Side-chain changes in a minibinder against UPF0225 protein F9K25_04390

The target was UPF0225 protein F9K25_04390 from Pseudomonadota.

Target sequence: MNAGSACPCDLGKAYAACCGPYLDHAQRPATAEALMRSRYSGYVLARKDYLLRTWHESTRPGALDLNDAGTVRWLGLKILRTEAGGPDDARGVVEFVARYKVGGKAHRLHETSRFVREGGQWFYLDGA

Starting binder sequence: LNEYIKLFIILRQMFGMSREKAKREVRRVIRENEGENAEAALRFFDSFLEALESGDTSGFTEEELELLRRARQ

All structures and binding outcomes here were computed, and none were measured.

The first design carried F15Y. The mutant was predicted to bind far less avidly than the starting sequence, which remained the working design. In binder helix 1, Phe15 had rested against target Trp74, Phe96 and Leu109, its backbone hydrogen-bonded to Tyr124. With tyrosine, no reliable bound arrangement emerged. The only addition was a hydroxyl, suggesting that this nonpolar site lacked room or a partner for it.

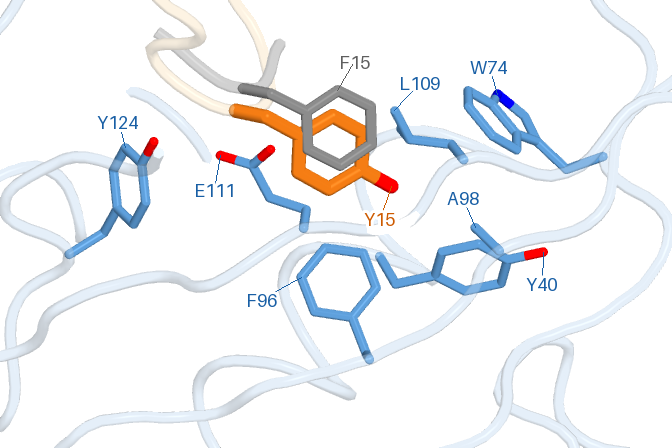
F15Y is shown with the old side chain gray, the new one orange and target residues, including Trp74, Phe96, Leu109 and Tyr124, blue. These views use one predicted model apiece and draw its polar contacts as dashes; the description keeps to bonds found in a majority of the models.

Note on F15W with E25M: predicted binding went down sharply. The binder could not be placed with confidence. Tryptophan may have been too bulky for the Phe15 site, while methionine in helix 2 could not replace the hydrogen bond from Glu25 to target Tyr100. Either change could have been responsible.

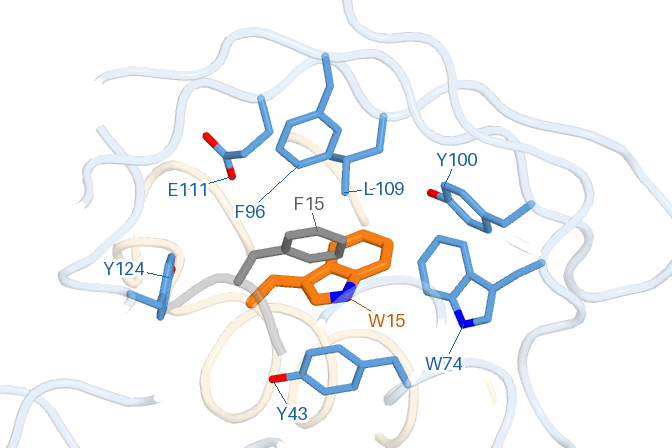
F15W is laid onto the earlier pose, among target Trp74, Phe96, Leu109 and Tyr124.

Variant E3K with E25Q, modelled against the target, showed a gain in affinity. Binder Gln25 kept the Tyr100 hydrogen bond and Leu109 contact and added a bond to the target backbone at Arg108, which binder Arg28 gave up. Unlike glutamate, glutamine can donate hydrogen bonds as well as accept them, which may have suited this strand. Lys3 in helix 1 touched target Gly103 as well as Val102. Neither change was tested alone, and both entered the working design.

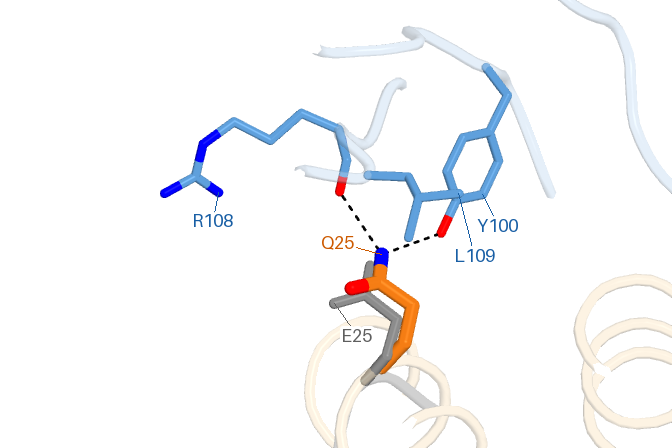
E25Q is shown with target Tyr100, Arg108 and Leu109.

The predicted affinity of the I10Y and M14N variant, set against the working design, came out far behind. In helix 1, Tyr10 retained the isoleucine's contacts with target Asp68 and Val72, reached Ala69 and hydrogen-bonded to Trp74. Asn14 bonded to the target backbone at Asp65 and touched Leu66, but lost the methionine's packing against Tyr43 and Trp74. The new polar bonds perhaps could not repay that loss, though the bulk of Tyr10 may also have hurt.

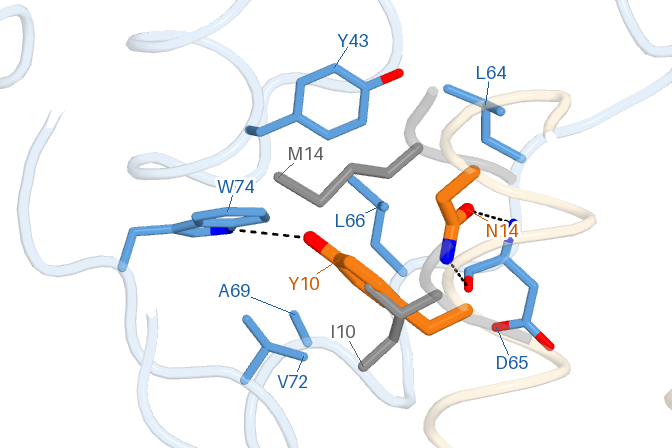
M14N and I10Y are shown with target Tyr43, Asp65, Val72 and Trp74.

As long as Q13A and Q25T were included, the binder was expected to underperform the working design. Ala13 in helix 1 still touched target Leu64 but lost the glutamine's contact and backbone hydrogen bond with Asp65. Thr25 only grazed target Tyr100 and no longer bonded to it or to Arg108. Both replacements seemed too short to reach their former partners.

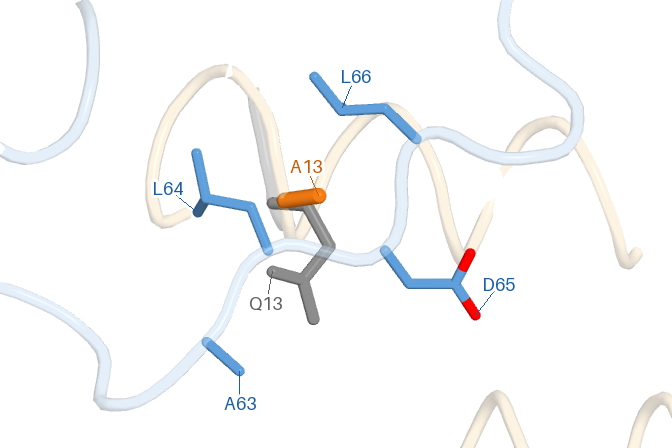
Q13A is shown beside target Ala63, Leu64, Asp65 and Leu66.

Against the working design, the Q25Y variant lost heavily on predicted affinity. Binder Gln25 had linked target Tyr100 and the Arg108 backbone while lying against Leu109, whereas tyrosine gave no dependable complex. A large, rigid ring probably could not reproduce the amide's geometry so close to the strand.

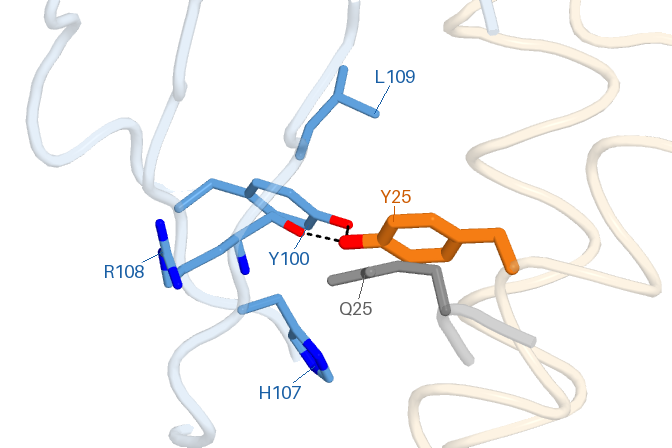
Q25Y is shown with target Tyr100, His107, Arg108 and Leu109.

The mutant carrying L7K and I9M was predicted to bind far less avidly than the working design. Its placement on the target was uncertain. Of these helix 1 residues, Leu7 had covered target Tyr100 and Val102, while Ile9 had no lasting contact. Putting a charge against that nonpolar patch was the likelier cause, although the changes were not separated.

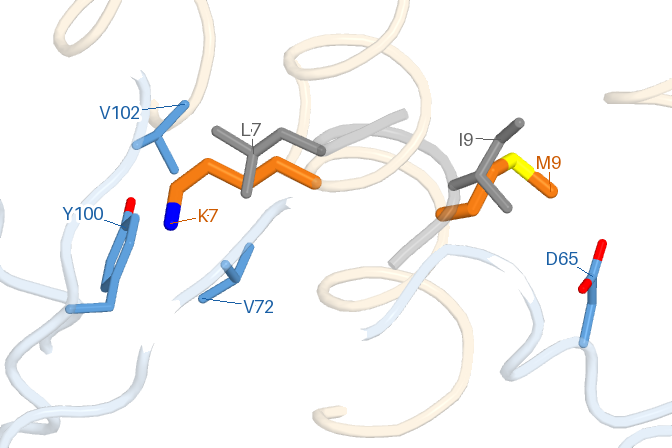
L7K and I9M are laid onto the earlier pose, with target Asp65, Val72, Tyr100 and Val102.

Note on K6E, Q13M, F15N and E32K together: computed binding went down steeply. No convincing complex formed, so only the old contacts offered clues. Binder Lys6 had lain against target Asp68 and Thr71, where glutamate risked repulsion from the aspartate. Met13 removed the amide that bonded to the target's Asp65 backbone, Asn15 put a polar group in a hydrophobic site, and Lys32 replaced a hydrogen-bond partner of target His107. No single change could be blamed.

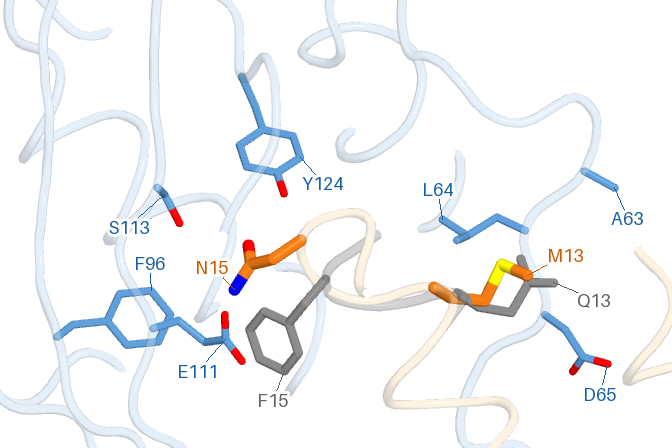
F15N and Q13M are shown with target Leu64, Asp65, Phe96 and Tyr124.

Variant N2H with E32K, assessed against the target, gave a predicted gain in affinity. In helix 2, Lys32 traded the glutamate's hydrogen bond to target His107 for one to the Ala106 backbone. It still lay against His107, and its own backbone still bonded to Lys105. Binder position 2 had no persistent contact before or after, making Lys32 the more plausible, though unproven, contributor. Both changes were carried forward.

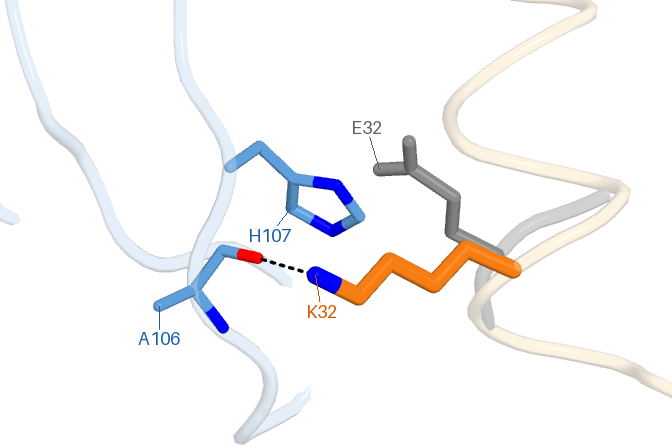
E32K is shown with target Ala106 and His107.

The computed affinity of the M17L variant came out ahead of the working design. In the loop between helices 1 and 2, Leu17 touched target Leu109 and Glu111 just as methionine had, so the differences lay nearby. Binder Phe15 gained target Met36 and Ala98, and the Gly16 backbone bonded to Tyr124, while hydrogen bonds from Gln13 to target Asp65 and Met14 to target Tyr43 lapsed. The branched, less flexible leucine may have seated the loop more snugly. The change was kept.

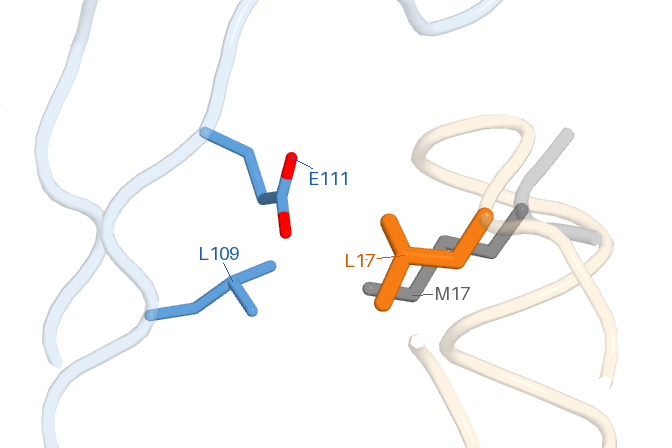
M17L is shown with target Leu109 and Glu111.

With I10N, Q13Y, L17Y and Q25M included, the binder was expected to fall far short of the working design. It found no well-defined position on the target. Asn10 brought a polar group to target Val72, the tyrosines added bulk near Leu64 and Leu109, and Met25 lacked the amide that had bonded to Tyr100 and Arg108. Any of these could have contributed.

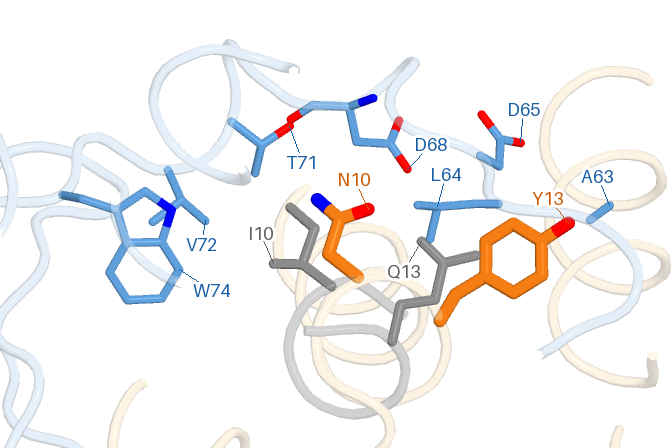
Q13Y and I10N are laid onto the earlier pose, with target Leu64, Asp65, Asp68 and Val72.

Against the working design, the F15L and L17I variant roughly tied on predicted affinity. Binder Leu15 kept target Trp74 and the backbone bond to Tyr124 and gained Tyr43, but lost Met36, Phe96, Ala98 and Leu109. Ile17 kept the leucine's contacts, and binder Met14 picked up target Leu51 and Leu66 while leaving Tyr40. Repacking apparently compensated for the missing ring, at least in this pairing. The changes were not adopted.

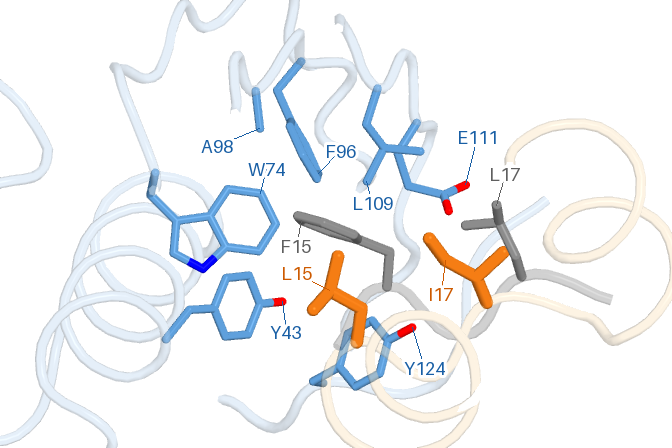
F15L and L17I are shown with target Tyr43, Trp74, Phe96, Leu109 and Glu111.

The I10F mutant was predicted to bind much less avidly than the working design. Binder Phe10 kept target Val72, left Asp68 and reached Trp74. Meanwhile binder Met14 lost Trp74 and Tyr40, and Lys6 lost target Thr71. The ring appeared to displace its neighbor on the helix, which suggested that tyrosine at this position had also been too large.

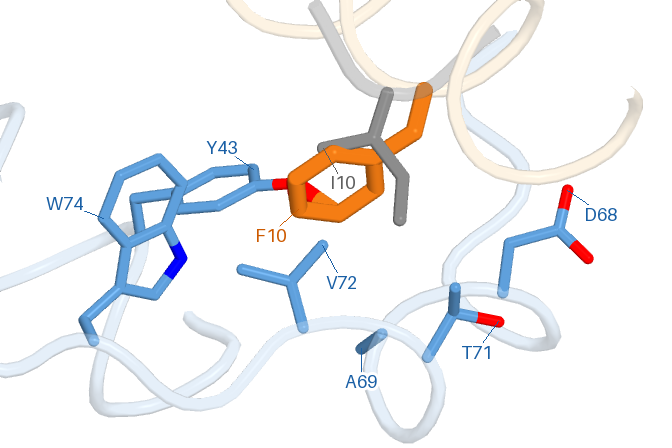
I10F is shown with target Asp68, Thr71, Val72 and Trp74.

Note on Q25G with V29A: modelled binding went down by a large margin. Binder Gly25 kept none of the glutamine's contacts, and Ala29 touched target His107 but no longer Tyr100. Trimming both side chains presumably loosened the hold of helix 2 around Tyr100, and glycine may also have weakened the helix itself.

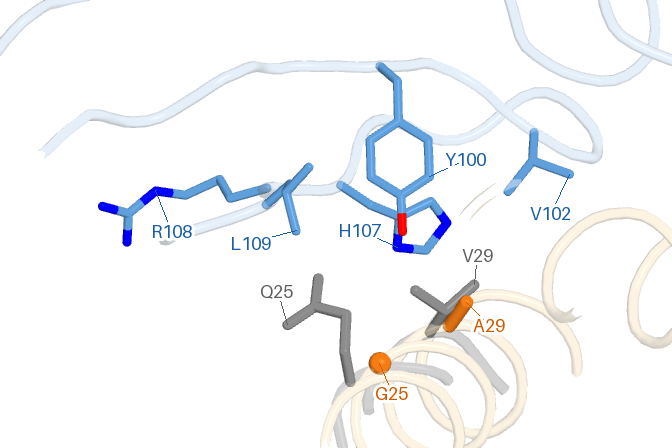
Q25G and V29A are shown with target Tyr100, His107, Arg108 and Leu109.

Variant Q13R with R70T, modelled against the target, showed a large loss in affinity. Binder Gln13 had touched target Leu64 and bonded through its backbone to Tyr43, whereas Arg13 only brushed Trp55 and the stretch around Leu64. In helix 4, Thr70 still touched target Asp65 but lost the arginine's salt bridges to Asp65 and Asp68. The missing charge pairing, a poor fit of Arg13, or both could have explained the loss.

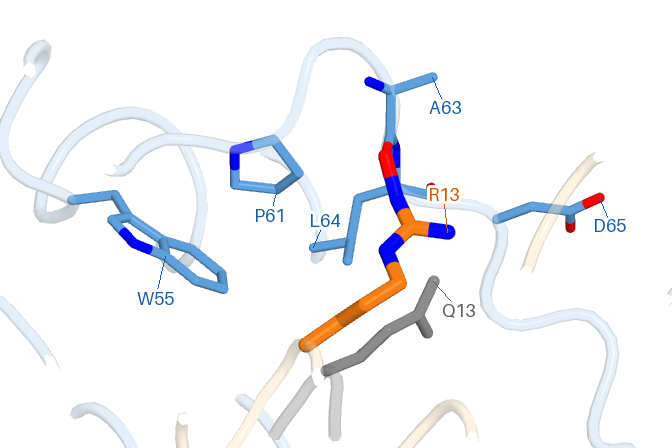
Q13R is shown with target Trp55, Pro61, Ala63, Leu64 and Asp65.

The predicted affinity of the variant with E39A, A41G, S47R and R70K came out ahead of the working design. Binder Lys70 preserved the salt bridges to target Asp65 and Asp68. The other changes lay in helix 3, without sustained target contact before or after. Binder Ile10 lost target Asp68, and Phe15 lost target Ala98. The contacts did not explain the gain. All four changes were kept.

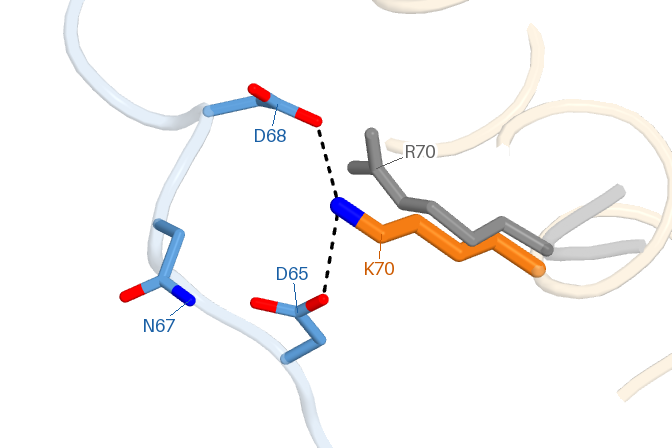
R70K is shown with target Asp65, Asn67 and Asp68.

This last design was the best overall and was predicted to bind far better than the start. It carried N2H, E3K, M17L, E25Q, E32K, E39A, A41G, S47R and R70K.

Final binder sequence: LHKYIKLFIILRQMFGLSREKAKRQVRRVIRKNEGENAAAGLRFFDRFLEALESGDTSGFTEEELELLRKARQ

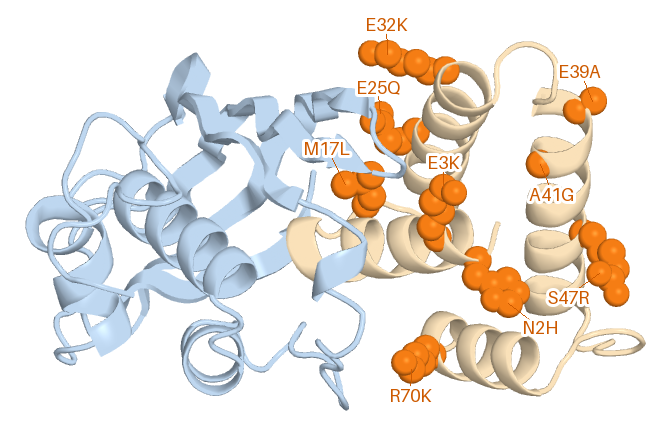
The whole final complex is shown with the target pale blue, the binder pale orange and side chains that differ from the start as orange spheres.

For this target, the predictions favored a closely fitted hydrophobic center. Binder Phe15 lay against target Met36, Trp74, Phe96 and Leu109, with leucine a workable substitute when paired with Ile17. Around it, binder Met14 covered target Tyr40, Tyr43 and Trp74, and aliphatic side chains at binder positions 7, 10 and 17 met target Tyr100, Val72 and Leu109, respectively.

Beyond that center, the favored designs hydrogen-bonded to the backbone of the target's strands, with binder Gln25 reaching Arg108, Lys32 reaching Ala106 and the unvaried Asn33 reaching Val102. Gln25 also bonded to the target's Tyr100 side chain. Positive residues at binder positions 6 and 70 faced the acidic patch of target Asp65 and Asp68.

The predictions argued most directly against tyrosine at binder positions 15 and 25 and phenylalanine at 10. Less certainly, since the changes came in groups, they disfavored tryptophan at 15, polar or charged residues at 7, 10, 14 and 15, short or nonpolar residues at 25, and the loss of Gln13 or of the positive charges at 6 and 70.